# Reading a nanobody interface through its side chains

The target is a peptidase M15A C-terminal domain-containing protein, possibly just one domain of it.

Target sequence: MQMDIEFMERLEDLRGAYDKPMPVTSGYRCSNHNASVSKTGPSGPHTTGKAVDIQVSGEDAHKLMTLALYHGFTGVGVRQRGPHQARFLHLDTLEADAKRPRPTLWSY

Starting nanobody: EVQLVESGGGLVQTGDSLRLSCAASGSIFRYYTMAWFRQAPGKQRELVARVLSNGKTRYADFAKVRFTISRDTAKQTVYLQMSSLRPEDTAVYYCAVRVGINRYWGQGTQVTVSS

Predicted structure:
Amino acid sequence: MQMDIEFMERLEDLRGAYDKPMPVTSGYRCSNHNASVSKTGPSGPHTTGKAVDIQVSGEDAHKLMTLALYHGFTGVGVRQRGPHQARFLHLDTLEADAKRPRPTLWSY
Amino acid sequence: EVQLVESGGGLVQTGDSLRLSCAASGSIFRYYTMAWFRQAPGKQRELVARVLSNGKTRYADFAKVRFTISRDTAKQTVYLQMSSLRPEDTAVYYCAVRVGINRYWGQGTQVTVSS
């Protein structure tokens, strides 16, 4: 499984609007890998090819999150505590289903 | 509210050049990627070119050499400069923008290239 084409187009649009370095620290994960590194198990957002984690903190995270909402990123996970290098935003374009609300925001 | 108005289409001959314009309403221009698509009779609508809010451009393979997309922030207008036109470029050309999860379209402008 690789990254979704429509998702990558939306991510590219976001990069254009953000117009700063946007280090991706996580993208597609297969079910086994996701289960080993995430509490979302074998079917979490990164297994869909429609999710990324972006290393970003502080004012930049505020700006990136604002632009992500404008660009239709429906899932936003926030980690803005601890060392600056460990801070990130999770962004995805998943749709709501019975067990997963969207749009939504959560914190780690 | 998103409104897009295309203009500049017409009947031209093979080898001619033509510039299409798309006027965008409101403040959408600042944050969003603008695009041109086209749809020939009996075909699916296809991407021609995109211009990101920072000015970077992307093209479909068939358009890379002969077409140039650009944007004018002051006029809130997107252009498609088409050169060396061929009969297979005959189509309705649409301006488009994605806002949130939705894509919005103009009404289209017809380009017809005769041999």

The site includes an acidic helical stretch (Glu6, Glu9, Glu12, Asp13, with Arg10, Gly16 and Ala17), the loop residue Asp19, and a more hydrophobic stretch from Leu67 to His71. The binder meets it with three loops, CDR1 to CDR3, numbered sequentially along the chain. All structures and binding changes here are computed, not measured. Each variant is compared with the template, the best design so far.

## Glycine 100 to arginine

Would this CDR3 swap strengthen the binder's grip?

Result: No, predicted binding stays roughly level. Arginine keeps glycine's backbone hydrogen bonds to target Arg10 and Tyr70. It adds one to the backbone of Leu69, without evident benefit, so the template stays.

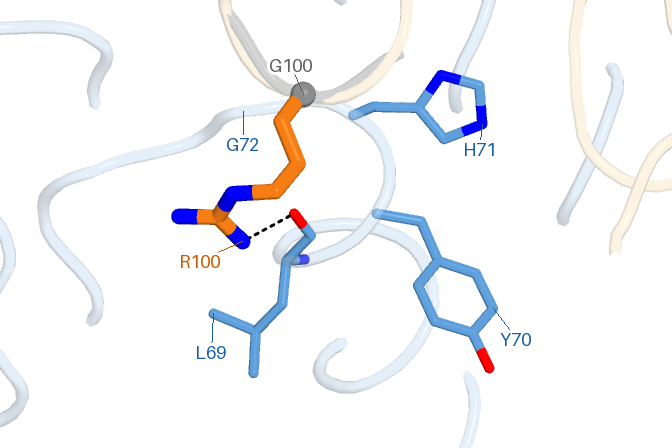
Glycine 100 (gray) to arginine (orange), with target Leu69 to Gly72 in blue. The close-ups each come from a single predicted structure, whose polar contacts are dashed; the text goes by what most predictions agree on, which may be fewer bonds.

## Leucine 52 to asparagine

Does this CDR2 swap affect binding at all?

Result: Yes, it weakens predicted binding. Leucine rests against target Glu12, while the polar asparagine touches Asp13 instead. Despite new contacts elsewhere, the binder loses the Arg50 salt bridge to Glu12 and the Asn54 hydrogen bond to Asp19. Leucine may help seat the loop.

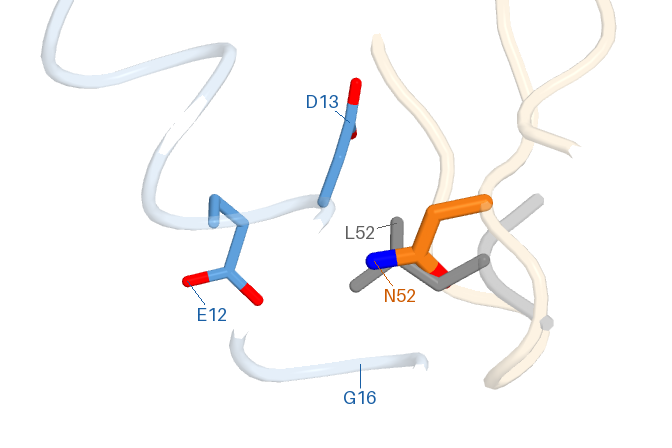
Leucine 52 to asparagine, near target Glu12, Asp13 and Gly16.

## Serine 53 to leucine, asparagine 54 to valine, arginine 98 to lysine

What do these swaps together do to the interaction?

Result: They loosen it greatly in the model, leaving no reliable placement. In the template, Ser53 hydrogen-bonds to the backbone of target Gly16 and Ala17, Asn54 bonds to Asp19, and Arg98 pairs with Asp13. No single swap can be blamed.

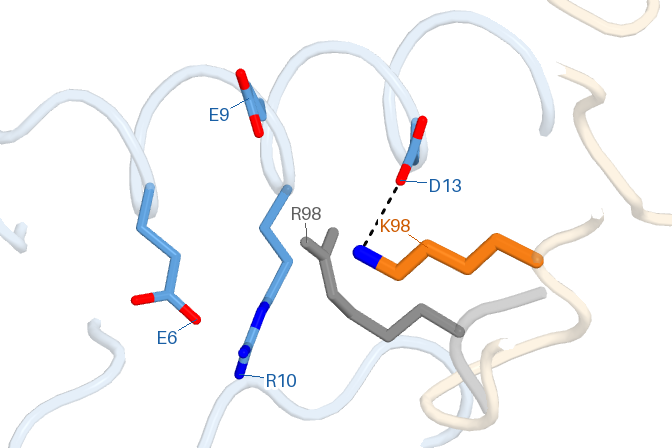
Arginine 98 to lysine, near target Glu6, Glu9, Arg10 and Asp13.

## Arginine 98 to proline

Can you tell whether this CDR3 swap improves affinity?

Result: Predicted affinity drops sharply, and the binder's position becomes uncertain. Proline cannot replace the salt bridge to target Asp13, and its rigid ring may also distort the loop.

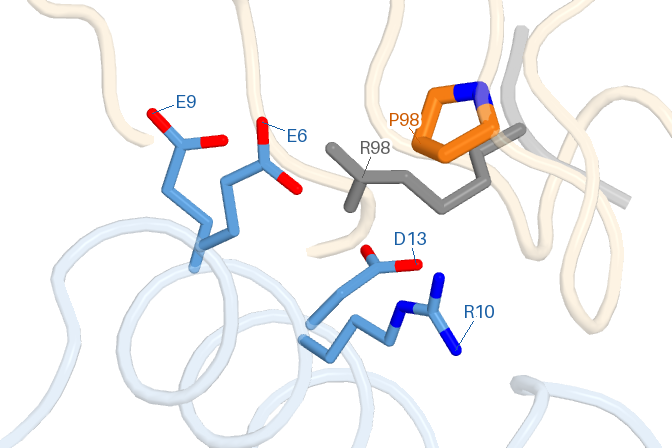
Arginine 98 to proline, near target Arg10 and Asp13.

## Arginine 58 to proline

Would this CDR2 variant bind less well than the template?

Result: Yes, far less well by prediction, with no trustworthy complex. Arg58 lies against target Glu12 and pairs with its charge. Losing that pairing, straining the backbone, or both could be responsible.

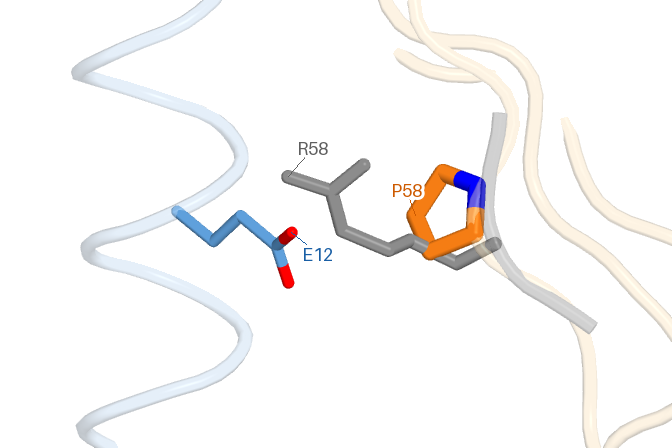
Arginine 58 to proline, near target Glu12.

## Serine 53 to alanine

Is binding increased, decreased or unchanged by this CDR2 swap?

Result: Increased, the model predicts. Serine's hydrogen bonds to the backbone of target Gly16 and Ala17 give way to a methyl group touching Ala17, and binder Asn54 gains a backbone bond to Gly16. A small nonpolar residue may let the loop settle more snugly. This variant becomes the template.

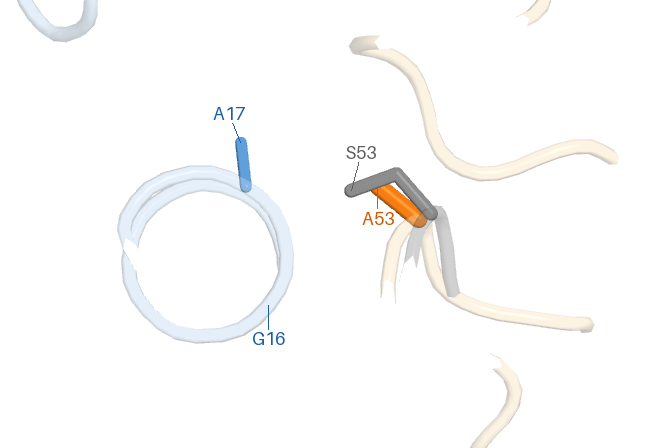
Serine 53 to alanine, near target Gly16 and Ala17.

## Arginine 98 to aspartate

Would reversing this charge strengthen the grip?

Result: No, the predicted grip is much weaker, with no dependable placement. Although Arg98 sits near the target's positive Arg10, its salt bridge to Asp13 seems to matter more. Like proline, aspartate forfeits that bridge, and it probably repels Asp13 too.

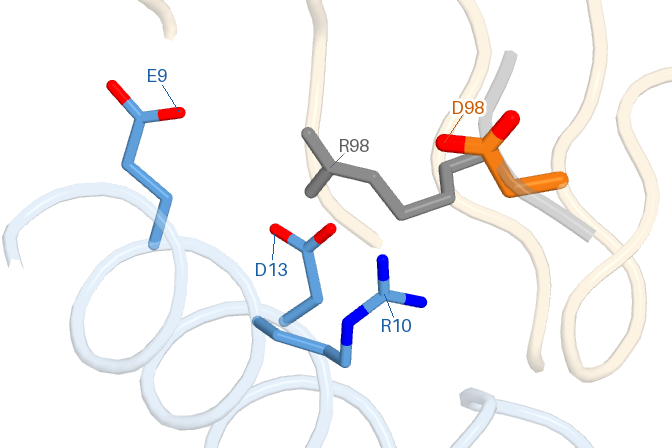
Arginine 98 to aspartate, near target Glu9, Arg10 and Asp13.

## Threonine 33 to isoleucine

Does this CDR1 swap do anything to binding?

Result: Yes, it severely weakens predicted binding, and the arrangement becomes uncertain. Threonine touches and hydrogen-bonds to target Asp13. Isoleucine is similarly branched but bulkier and lacks the hydroxyl, which probably deprives Asp13 of a partner.

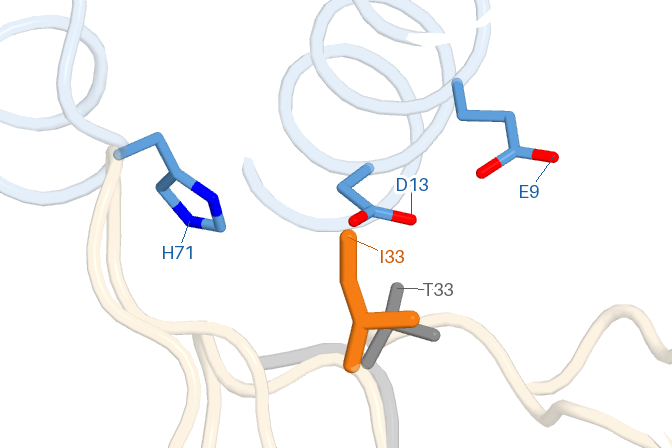
Threonine 33 to isoleucine, laid onto the earlier design's pose near target Glu9, Asp13 and His71.

## Threonine 33 to aspartate, arginine 50 to lysine, valine 99 to methionine

What happens to the interaction with all three?

Result: The modelled interaction loosens greatly, with no convincing fit. In the template, Thr33 bonds to target Asp13, Arg50 bridges Glu12 and Asp13 and bonds to the Glu9 backbone, and Val99 only grazes Tyr70. Disruption around Asp13 is plausible, but the swaps' effects cannot be separated.

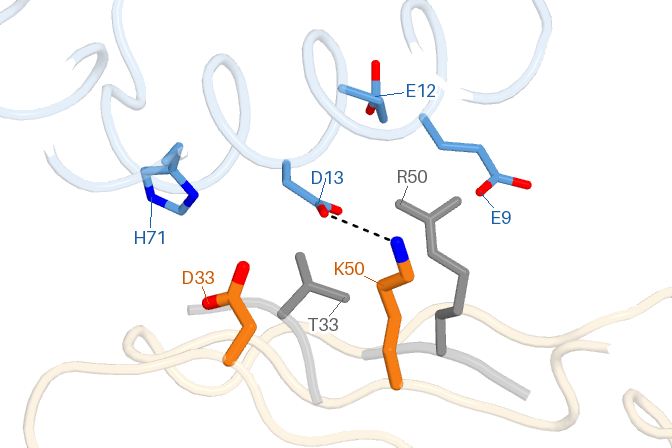
Arginine 50 to lysine and threonine 33 to aspartate, near target Glu9, Glu12, Asp13 and His71.

## Leucine 52 to glutamate

Could you say whether this swap improves affinity?

Result: Predicted affinity drops. Glutamate keeps leucine's contacts with target Glu12 and Gly16 but brings a like charge beside Glu12. As with asparagine, binder Arg50 loses its Glu12 salt bridge, suggesting that position 52 prefers a nonpolar side chain.

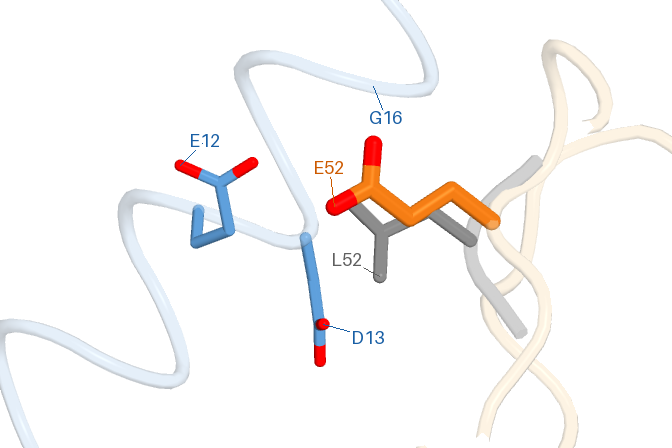
Leucine 52 to glutamate, near target Glu12, Asp13 and Gly16.

## Tyrosine 31 to isoleucine

Would this CDR1 variant bind less well than the template?

Result: No, it is predicted to bind better. In the template, Tyr31 touches target Leu67. Isoleucine reaches both Leu67 and Tyr70 and keeps the backbone hydrogen bond to His71, so its compact hydrophobic shape may suit this patch better. This variant becomes the template.

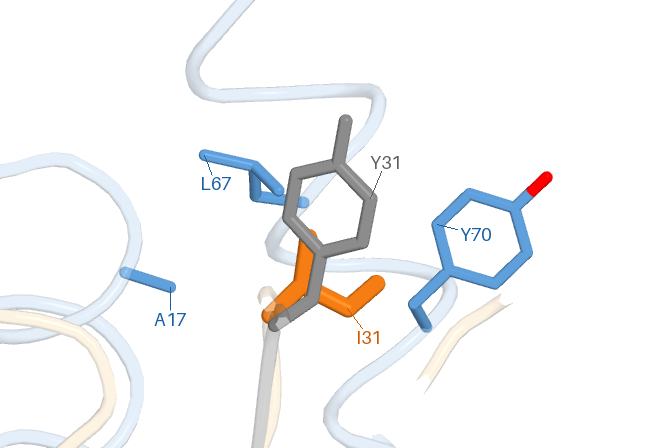
Tyrosine 31 to isoleucine, near target Ala17, Leu67 and Tyr70.

## Isoleucine 31 to aspartate

Does binding rise, fall or hold with this swap?

Result: It falls in the prediction. Aspartate keeps the contacts with target Leu67 and His71 but loses Tyr70, and binder Tyr32 loses its hydrogen bond to the Tyr70 backbone. A charge is probably a poor match for this hydrophobic surface.

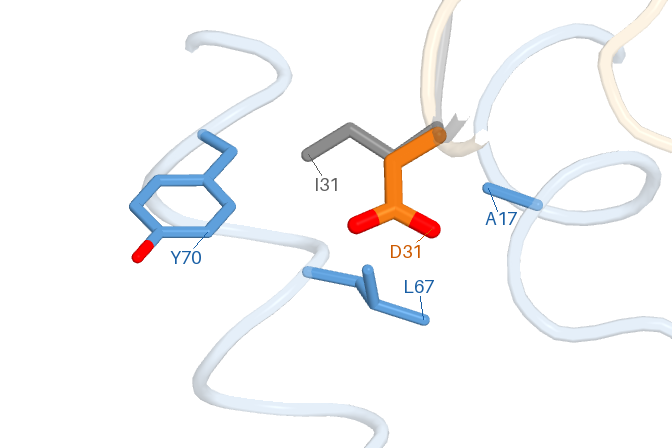
Isoleucine 31 to aspartate, near target Ala17, Leu67 and Tyr70.

## Glycine 100 to arginine, with Ala53 and Ile31

Would this swap strengthen the grip of the current template?

Result: No, computed binding stays about where it was. Arginine keeps both backbone bonds, bonds to the target's Leu69 backbone and leans on Tyr70. The extra contacts bring no clear gain, so Gly100 stays.

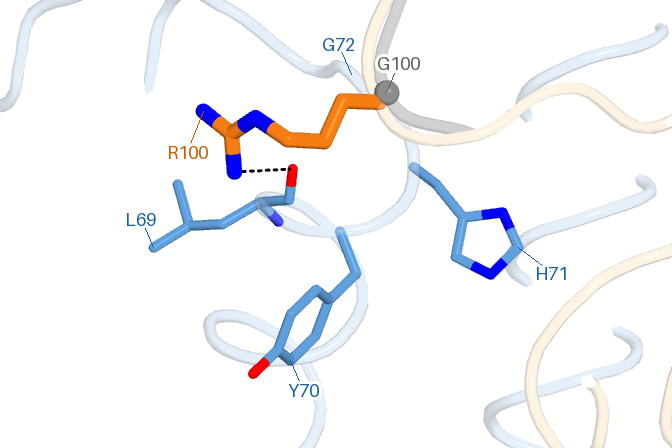
Glycine 100 to arginine, near target Leu69 to Gly72.

## Glycine 100 to aspartate

Does a negative charge here affect binding?

Result: Not really; it is predicted to be neutral. The backbone bonds to target Arg10 and Tyr70 persist, and binder Arg98 gains a salt bridge to Glu6. Since either charge is tolerated, position 100 seems to work mainly through its backbone. The template stays.

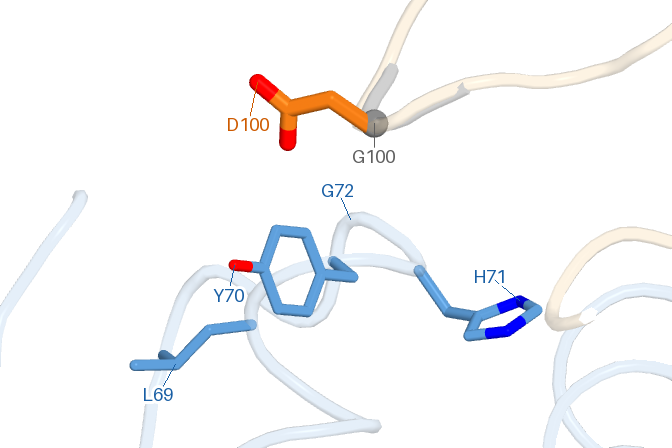
Glycine 100 to aspartate, near target Leu69 to Gly72.

## Isoleucine 28 to asparagine, tyrosine 32 to phenylalanine, glycine 100 to arginine

What does this combination do to the interaction?

Result: It tightens the predicted interaction, and all three swaps enter the template. Position 28 has no consistent target contact before or after. Phe32 keeps tyrosine's contacts with target Tyr70 and His71 but drops its hydrogen bond to the Tyr70 backbone, while Arg100 adds packing against Tyr70. Arg100 alone is neutral, and the contacts do not reveal where the gain arises.

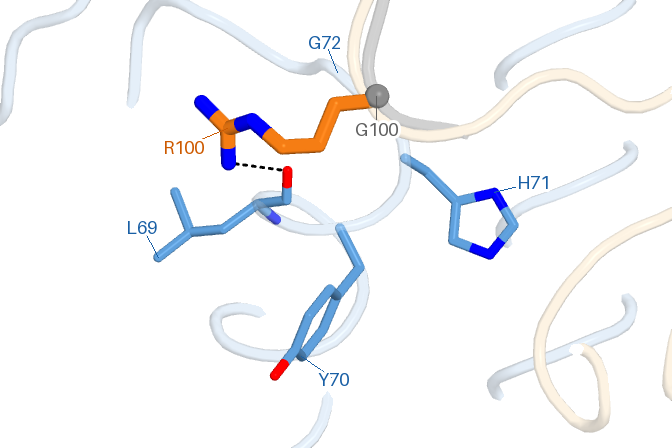
Glycine 100 to arginine, near target Leu69 to Gly72.

## Threonine 33 to aspartate

Can you tell whether this swap alone improves affinity?

Result: Predicted affinity drops steeply, leaving no reliable placement. Aspartate replaces threonine's hydrogen-bond donor with a negative charge that would face target Asp13. Together with the isoleucine variant, this points to a need for the hydroxyl.

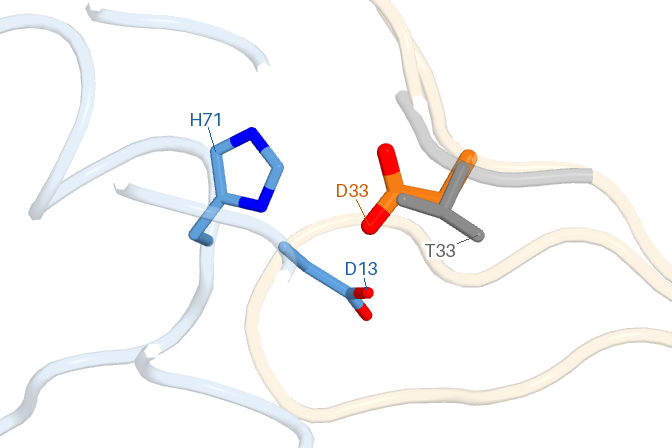
Threonine 33 to aspartate, laid onto the earlier design's pose near target Asp13 and His71.

## What this target wants

The best design carries Asn28, Ile31, Phe32, Ala53 and Arg100. It is predicted to bind far better than the starting nanobody, with a confidently modelled interface.

Final sequence: EVQLVESGGGLVQTGDSLRLSCAASGSNFRIFTMAWFRQAPGKQRELVARVLANGKTRYADFAKVRFTISRDTAKQTVYLQMSSLRPEDTAVYYCAVRVRINRYWGQGTQVTVSS

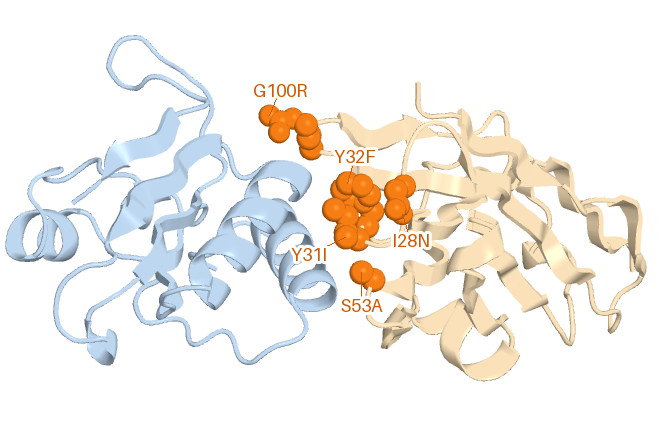
The whole final complex, with the target pale blue, the binder pale orange and changed side chains as orange spheres.

Against the acidic helix, the predictions favor keeping the binder's Thr33 hydroxyl and Arg98 on target Asp13, and Arg58 on Glu12. Arg50 bridges both acids and Asn54 bonds to Asp19, though neither is tested alone.

Elsewhere they favor nonpolar binder residues: leucine at 52, a small alanine at 53, and isoleucine at 31 against target Leu67 and Tyr70. Both aromatics tried at 32 rest on Tyr70 and His71, while position 100 accepts glycine or either charge.

The predictions argue against acidic residues at 31, 33, 52 and 98, asparagine at 52, isoleucine at 33, and proline at 58 or 98.